# A nanobody interface on bacterial inositol-1-monophosphatase

The nanobody covers a surface of bacterial inositol-1-monophosphatase formed by a helix, a short strand and neighbouring loops, where hydrophobic side chains lie beside several arginines. All structures and outcomes described here are computed predictions, and none comes from a binding experiment.

Target sequence: MIDLMETLEKVKKLAVEVGAMQRANLGRSDLIVNKKSTDIDLVTEIDKRSEAMILDFLCRYFPEHAILAEESGSTERDSDYLWIVDPLDGTTNYSQGLPVFAVSIALQYKQETVLGVVYAPVTDQLFTAIRGNGAWLNGQAIAVSAKNELGDSVLATGFPYDIASHQDNNVDYFAEIVLKARAVRRFGAAAYDVACVAAGKFDGYWELNLQLWDVAAAILLLEEAGGRVIHFRDDRGVSIIAANKQIGEKIHAEIRAIDQKAALATR

Starting nanobody: EVQLVESGGGLVQPGRSLTLSCAASGFSISDDFIGWYRQAPGKQRELVAAIFEGNITYADSVKGRFTISRDNAKNSIYLQMNSLRPEDTALYYCAAFLIDFDFLEYWGQGTQVTVSS

Modelled complex:
Amino acid sequence: MIDLMETLEKVKKLAVEVGAMQRANLGRSDLIVNKKSTDIDLVTEIDKRSEAMILDFLCRYFPEHAILAEESGSTERDSDYLWIVDPLDGTTNYSQGLPVFAVSIALQYKQETVLGVVYAPVTDQLFTAIRGNGAWLNGQAIAVSAKNELGDSVLATGFPYDIASHQDNNVDYFAEIVLKARAVRRFGAAAYDVACVAAGKFDGYWELNLQLWDVAAAILLLEEAGGRVIHFRDDRGVSIIAANKQIGEKIHAEIRAIDQKAALATR
Amino acid sequence: EVQLVESGGGLVQPGRSLTLSCAASGFSISDDFIGWYRQAPGKQRELVAAIFEGNITYADSVKGRFTISRDNAKNSIYLQMNSLRPEDTALYYCAAFLIDFDFLEYWGQGTQVTVSS
């Protein structure tokens, strides 16, 4: 296996460089925005430029490694190493000039995530983890919160892109859970939300129908920070609860109760 | 300034109907999460019905009896309450959760519905 500490130092510098480019272009009135698979699934020229910078780096330093990137898809390489890249988490925020977005880079070795970096450029927050070596924010060790009651908890969530056409869209979950939590946030950047759970800034997170690149790095941060990931659906992309153990179990119980009531009501 | 103003509450007999209205200002109801919640004496506030992006959810206790609707031109939502029961007695709130970085929550003052013979 490659030297993960040496690799992390290179990837940290890359993420900061990409984030600096993103920050320098934030709020441009002439920014070109294109639609991808749906009307609300957006890409900017800055997303593509960010990905190009990351892919150029990966191809130079790791020419035999496989890559899965949001905008350009997967490479066909036979490797134990897979890089999973979301070059700009929070594209809608970015296109609106809003300050919450992040670079997300993960490395898997034999299908296990071993290295993760999430960088939020506007707040200069660099989250890092190597499996077995803990989670870090700007060089300081982080951990999930110790809260154990939803009523004391700050949660984060989001709504899937296909909300208008799919019944499993979080509207029912949000409508009930919002009363049971101290607060619910919707920042529009899944990697950042889960990284904030890892840092104890949020107590829990749930979202339906994510892509692997949305959360691959942040899941490692969360696990290394002592958190727990629950996959609560297997029929809706990547659908996870990310939290400390006790809050995660309580979010899951709420979701199961809502699903059970919905199933009975359709009988 | 975001404001929610409920109206239409009152005293009704069991089995009768009532329509609640909520007029919103300072935001568009078509863009945000908005709904009806209620609080009975001695109880916690609970969901009645909510709408977001054309999707509607109802509490089980009111499903089939209550209908939420909206009128985008009037920037208002409504709750049609049929087959009212004494258990529906509560203070009914209109609530909006403005989807920005925070789900900034706004509540009306509430309108009382009392169902008794």
């Amino acid at each position: 296996m490659i030297d993960l500490m040496e690799t992390l130092e290179k990837v940290k510098k890359l993420a900061v460089e990409v984030g600096a480019m993103q920050r320098a272009n934030l709020g441009r009135s002439d920014l070109i925005v294109n639609k991808k698979s749906t009307d609300i699934d957006l890409v900017t020229e800055i997303d593509k430029r960010s990905e190009a910078m990351i892919l150029d780096f990966l191809c130079r330093y790791f020419p035999e490694h496989a890559i899965l990137a949001e905008e350009s898809g997967s490479t066909e390489r036979d490797s134990d190493y897979l890089w999973i890249v979301d070059p700009l988490d929070g594209t809608t925020n970015y296109s609106q000039g809003l300050p919450v977005f992040a670079v997300s880079i993960a490395l898997q070795y034999k299908q296990e995530t071993v290295l993760g970096v999430v960088y939020a450029p506007v707040t200069d927050q660099l989250f890092t983890a190597i499996r077995g070596n803990g989670a870090w924010l700007n060089g300081q060790a982080i951990a999930v919160s110790a809260k154990n009651e939803l009523g004391d908890s700050v949660l984060a969530t989001g709504f899937p892109y296909d909300i208008a056409s799919h019944q499993d869209n979080n509207v029912d979950y949000f409508a009930e859970i919002v009363l049971k939590a101290r607060a619910v946030r919707r920042f529009g950047a899944a990697a950042y939300d889960v990284a904030c759970v890892a840092a104890g800034k949020f107590d829990g997170y749930w979202e339906l129908n994510l892509q692997l690149w949305d959360v691959a790095a942040a899941i490692l941060l969360l696990e290394e920070a002592g958190g727990r990931v629950i996959h609560f659906r297997d029929d809706r992309g990547v659908s996870i609860i990310a939290a400390n153990k006790q809050i995660g179990e309580k979010i899951h119980a709420e979701i199961r109760a809502i699903d059970q009531k919905a199933a009975l009501a359709t009988r | 300034e975001v404001q929610l103003v409920e109206s239409g509450g009152g005293l009704v007999q069991p089995g009768r109907s009532l329509t609640l209205s909520c007029a919103a200002s300072g935001f568009s109801i078509s863009d945000d999460f908005i709904g009806w919640y209620r609080q009975a004496p001695g109880k916690q506030r609970e969901l009645v019905a909510a709408i977001f992006e054309g999707n509607i959810t109802y509490a089980d206790s009111v499903k089939g009896r209550f209908t939420i609707s909206r009128d985008n031109a009037k920037n208002s939502i409504y709750l049609q309450m049929n087959s009212l029961r004494p258990e529906d007695t509560a203070l009914y709130y209109c609530a909006a959760f403005l989807i920005d970085f925070d789900f900034l929550e706004y509540w009306g003052q509430g309108t009382q519905v009392t169902v008794s013979s």

Numbering runs sequentially along each chain and follows no antibody scheme. Each round mutates the best design so far, and all mutations are in the binder.

## CDR2 and its neighbours

Round 1 combines Phe52→Tyr, Ile99→Leu and Asp102→Glu. Phe52 in CDR2 rests on target Phe159, Ile163 and Val171, while in CDR3 Ile99 contacts target Arg186 and Asp102 forms a salt bridge with target Arg185. The combination is predicted to be damaging. It yields no reliable binding pose, and the effects of these conservative mutations cannot be separated.

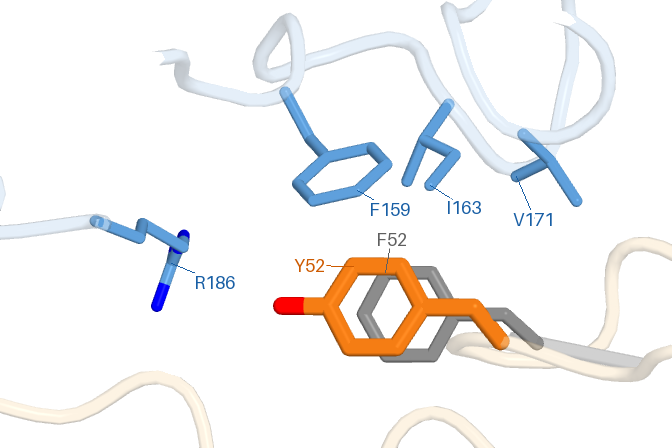
Phe52→Tyr, with the old side chain gray, the new one orange and target Phe159, Ile163, Val171 and Arg186 blue. Throughout, dashed lines are the polar contacts of just the one model drawn; a bond that most other predictions lack is treated as absent in the text.

Round 2 tests Phe33→Ile, Glu53→Tyr and Asn55→Ile. Phe33 in CDR1 covers target Phe159, Val171, Phe174 and Ala175, and Glu53 touches target Ile163. Asn55 contacts target Val171 and hydrogen-bonds to target Asn169 and the Ile163 backbone. Predicted affinity is lower, so the starting design stays. The variant cannot be placed confidently, though lost aromatic packing may contribute.

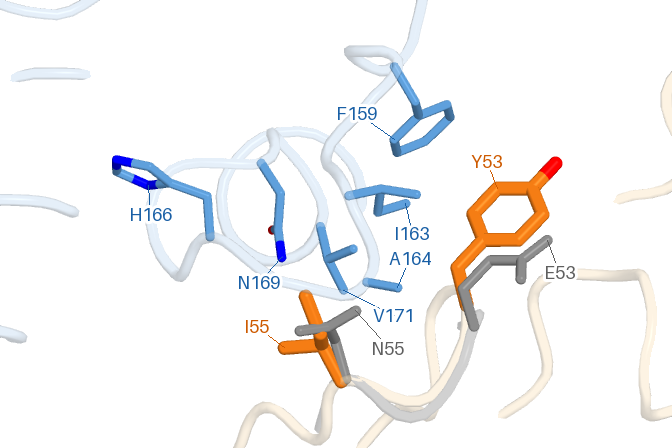
Asn55→Ile and Glu53→Tyr, overlaid on the earlier pose near target Ile163, Asn169 and Val171.

## The target strand and the Ile163 loop

Round 3 makes Phe103→Val in CDR3, where the ring contacts target Phe159, Phe174, Val184, Arg185 and Arg186. The mutation is predicted to be advantageous and is kept. Valine packs against target Phe174 and Val184 and forms a main-chain hydrogen bond with the latter. Binder Ile99 now reaches target Phe159 and Phe174, although binder Asn55 loses its bond to target Asn169. In this background, the smaller residue may let CDR3 settle against the strand.

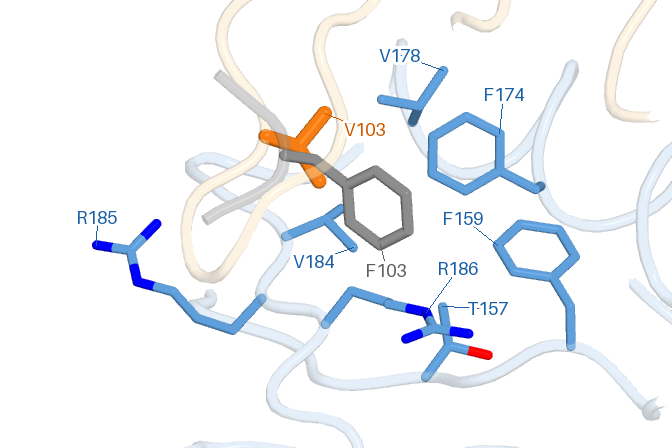
Phe103→Val among target Phe159, Phe174, Val184 and Arg186.

Round 4 introduces Asn55→Gly in CDR2, where the asparagine now only leans on target Val171. Predicted affinity is much higher, and the mutation is carried forward. Glycine lightly brushes target Ile163, Ala164, Asn169 and Val171. Such faint contacts do not explain the gain, which may come from relieved crowding or a backbone turn that glycine adopts more easily.

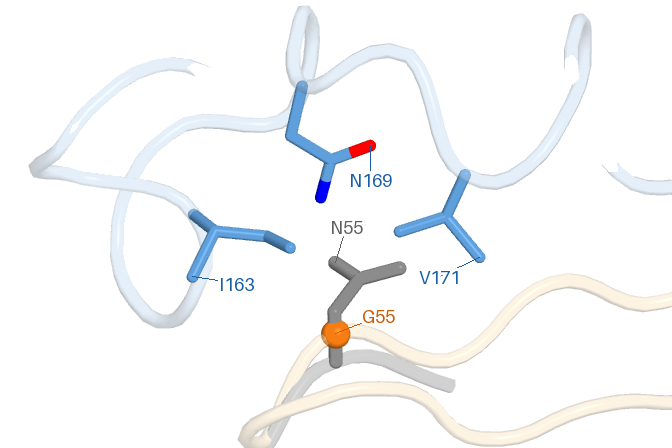
Asn55→Gly beside target Ile163, Asn169 and Val171.

Round 5 joins Phe33→Val, Val103→Phe and Glu105→Gln. Phe33 lies on target Phe174 and Ala175, Val103 contacts target Phe174 and Val184, and Glu105 grazes target Val178. The set is predicted to be damaging and is dropped. Phe103 regains its broad contacts and keeps the main-chain bond, and Gln105 changes little. Val33 reaches only target Phe174, which binder Ile99 no longer touches, so thinner coverage of the helix is a possible cause.

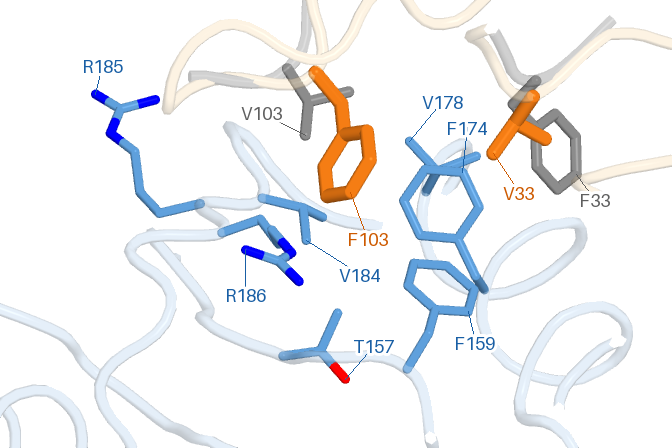
Val103→Phe and Phe33→Val with target Phe159, Phe174, Val178 and Val184.

Round 6 makes Asp102→Trp, replacing the salt-bridge partner of target Arg185. Predicted affinity is higher, and Trp102 enters the best design so far. The indole lies against the same arginine. Aromatic rings pair well with arginine side chains, which may compensate for the lost charge pair.

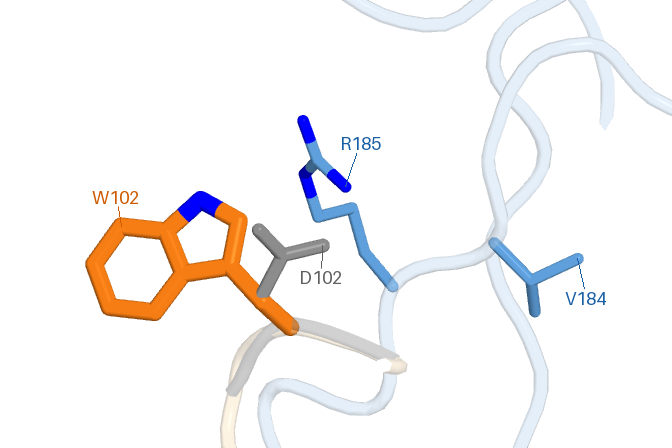
Asp102→Trp next to target Val184 and Arg185.

## Aromatic contacts around the target helix

Round 7 brings together Gly54→Ile, Phe97→Arg and Phe101→Glu. Gly54 skims target Ala164, and Phe97 sits on target Phe174 and Val178. Phe101 nestles among target Asn93, Leu98, Pro99, Val100 and Phe187. Predicted affinity is much lower, and none is kept. No dependable pose emerges, plausibly because two charged groups now face largely hydrophobic patches, although the lost glycine may also matter.

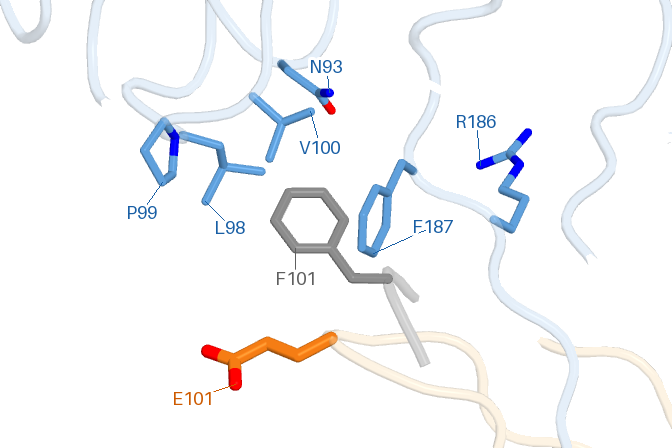
Phe101→Glu, overlaid on the earlier pose near target Leu98, Pro99, Val100 and Phe187.

Round 8 tests Phe52→Tyr alone, at a ring that contacts target Phe159, Ile163 and Val171. It is predicted to be strongly damaging and is discarded. The variant has no trustworthy pose. Since tyrosine adds only a hydroxyl, the site may lack room for that group or make its burial costly.

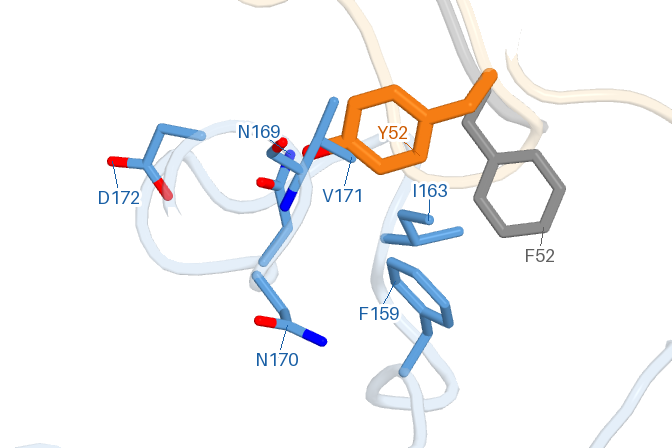
Phe52→Tyr, overlaid on the earlier pose near target Phe159, Ile163 and Val171.

Round 9 combines Phe33→Val, Trp102→Glu and Val103→Phe. The old residues touch, respectively, target Phe174 and Ala175, target Arg185, and target Phe174 and Val184. With much lower predicted affinity, the variant is set aside. The binder adopts a different pose, with Val33 on target Gln260 and Leu264, Phe103 on target Arg267, and Glu102 lacking a steady partner. This suggests a weakened hold on the original site, without singling out one mutation.

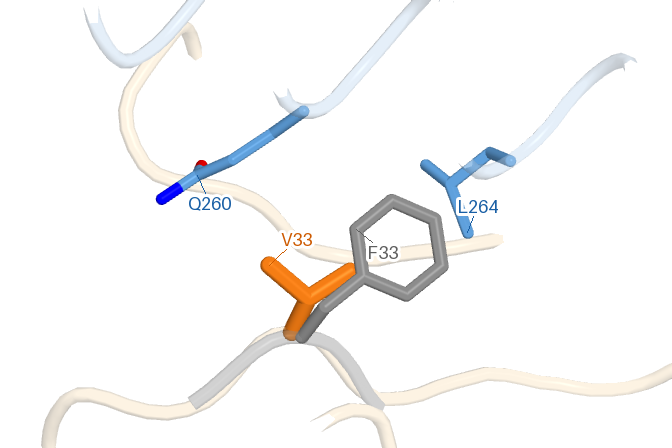
Phe33→Val near target Gln260 and Leu264, with the old binder overlaid on the new pose.

Round 10 makes Phe33→Trp, enlarging the ring that rests on target Phe174 and Ala175. The change is predicted to be strongly damaging, so phenylalanine stays. No reliable pose is found, perhaps because the indole is too bulky to fit against the helix.

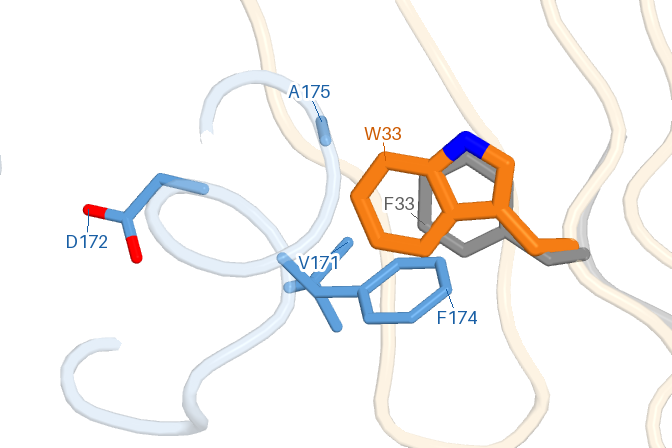
Phe33→Trp, overlaid on the earlier pose near target Val171, Asp172, Phe174 and Ala175.

Round 11 applies Val103→Phe by itself, where valine contacts target Phe174 and Val184 and bonds to the latter's backbone. Predicted affinity is higher, and the mutation is retained. The bond disappears, but the ring spans target Phe159, Phe174 and Arg186. Binder Phe33 also gains target Phe159, and binder Trp102 reaches target Leu98 and Val100. This reverses round 3, suggesting that the preferred size depends on the rest of the binder, which now carries Gly55 and Trp102.

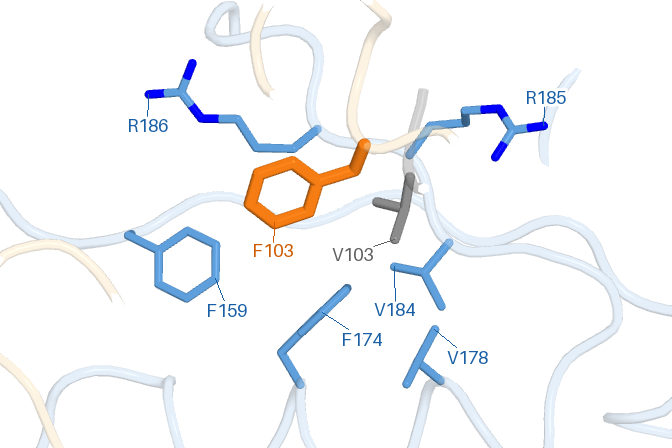
Val103→Phe among target Phe159, Phe174, Val184 and Arg186.

Round 12 tests Phe33→Met, Phe52→Val and Trp102→Ala. Phe33 covers target Phe159, Val171, Phe174 and Ala175, Phe52 contacts target Phe159 and Ile163, and Trp102 lies on target Leu98, Val100 and Phe187. Together the mutations are predicted to be damaging and are dropped. Met33 keeps only target Phe174 and Ala175, Val52 holds its partners and adds target Val171, and Ala102 scarcely reaches the strand. Binder Phe103 also loses its packing, so removing three rings probably loosens the interface.

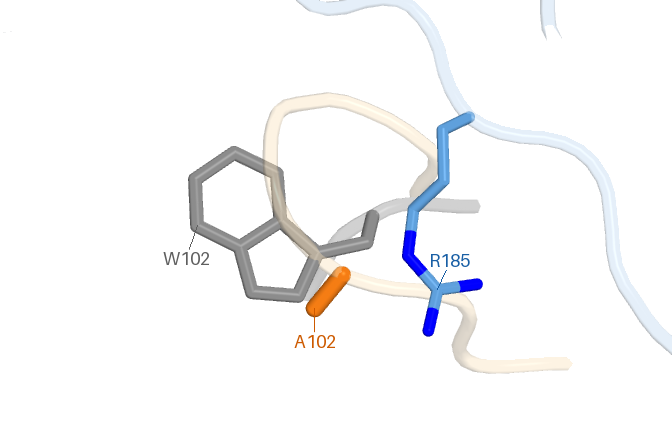
Trp102→Ala beside target Arg185, with the old binder overlaid on the new pose.

Round 13 makes Phe33→Leu, Phe52→Ser and Phe97→Met. The first two rings have the contacts given at the start of round 12, and Phe97 rests on target Phe174 and Val178. Predicted affinity is far lower, leaving the best design so far unchanged. The pose is uncertain, but smaller or more flexible side chains may cover this hydrophobic surface poorly.

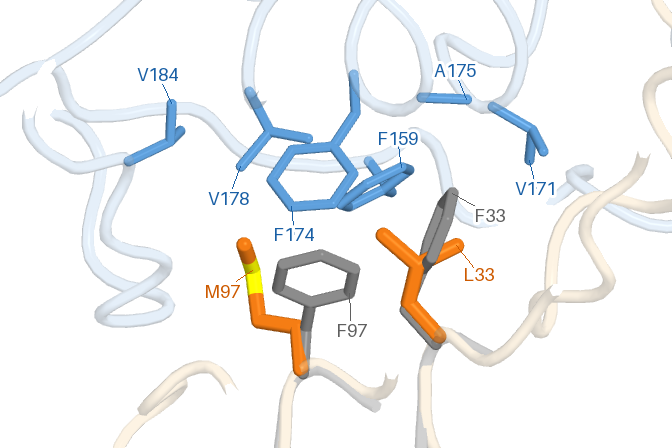
Phe33→Leu and Phe97→Met, overlaid on the earlier pose near target Phe159, Phe174, Ala175 and Val178.

## Around target Arg185 and Arg186

Round 14 combines Asp32→Leu, Ile34→Val and Trp102→Asp. Neither CDR1 residue contacts the target steadily, while Trp102 lies on target Leu98, Val100 and Phe187 and shares a main-chain bond with target Arg186. The combination is predicted to be advantageous, and all three are kept. Asp102 restores the salt bridge to target Arg185, and binder Glu53 forms another with target Arg186, although binder Phe103 leaves target Phe159 and Phe174. Leu32 and Val34 still make no steady contact. Charge pairing or an indirect effect on CDR1 shape could explain the gain.

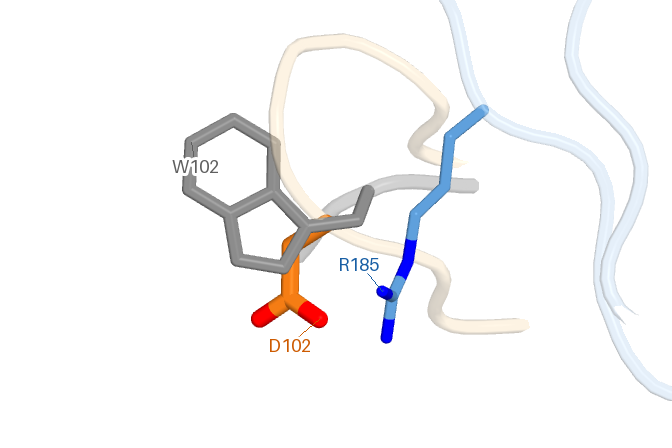
Trp102→Asp beside target Arg185, with the old binder overlaid on the new pose.

Round 15 introduces Phe52→Tyr where the ring now contacts target Phe159 and Arg186. Predicted affinity is lower, and phenylalanine remains. Tyrosine still touches target Phe159 and hydrogen-bonds to target Arg186. The contacts alone do not explain the loss, but the bond may not repay the cost of accommodating a hydroxyl, consistent with round 8.

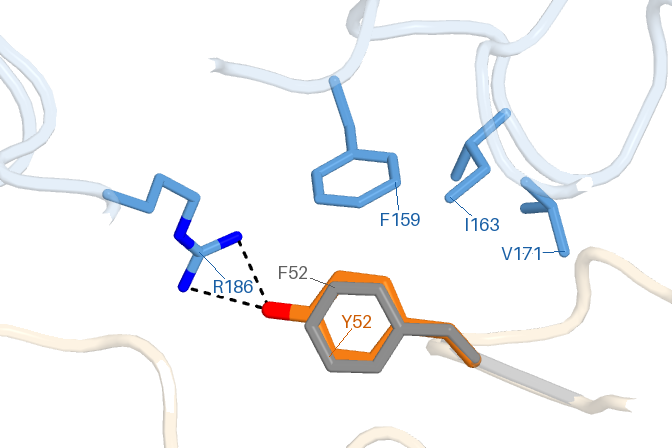
Phe52→Tyr with target Phe159, Ile163, Val171 and Arg186.

## The whole interface

The overall best design comes from round 14 and differs from the start by Asp32→Leu, Ile34→Val and Asn55→Gly. Its predicted affinity is much higher than that of the start, and its interface is modelled with confidence.

Final nanobody: EVQLVESGGGLVQPGRSLTLSCAASGFSISDLFVGWYRQAPGKQRELVAAIFEGGITYADSVKGRFTISRDNAKNSIYLQMNSLRPEDTALYYCAAFLIDFDFLEYWGQGTQVTVSS

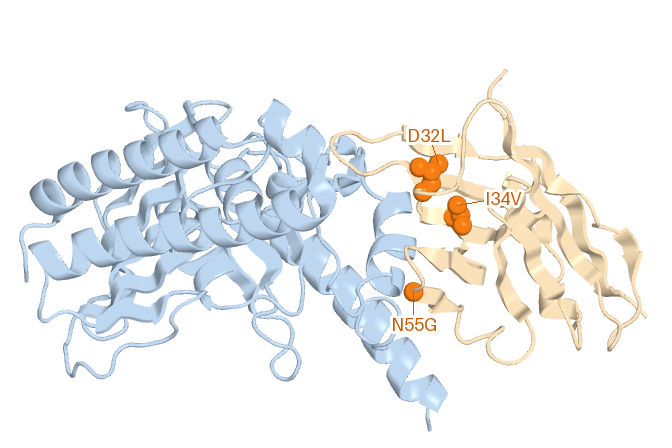
The final complex, with the target pale blue, the binder pale orange and side chains that differ from the start as orange spheres.

The predictions favor a hydrophobic centre bordered by acidic residues. Binder Phe33, Phe52, Phe97 and Ile99 cover the patch around target Phe159 and Phe174, while binder Phe101 lies among target Leu98, Val100 and Phe187. Binder Glu53 and Asp100 pair with target Arg186, and binder Asp102 with target Arg185. Framework residues Tyr37, Leu47 and Trp107 extend the contact along the target helix.

Single mutations give the clearest support to glycine at binder position 55, phenylalanine over tyrosine at 52, and phenylalanine over tryptophan at 33. Depending on context, position 102 accepts aspartate or tryptophan, and position 103 valine or phenylalanine. The predictions also favor avoiding smaller side chains at 33 and 52 and charges at 97 and 101, although that evidence comes only from combined mutations.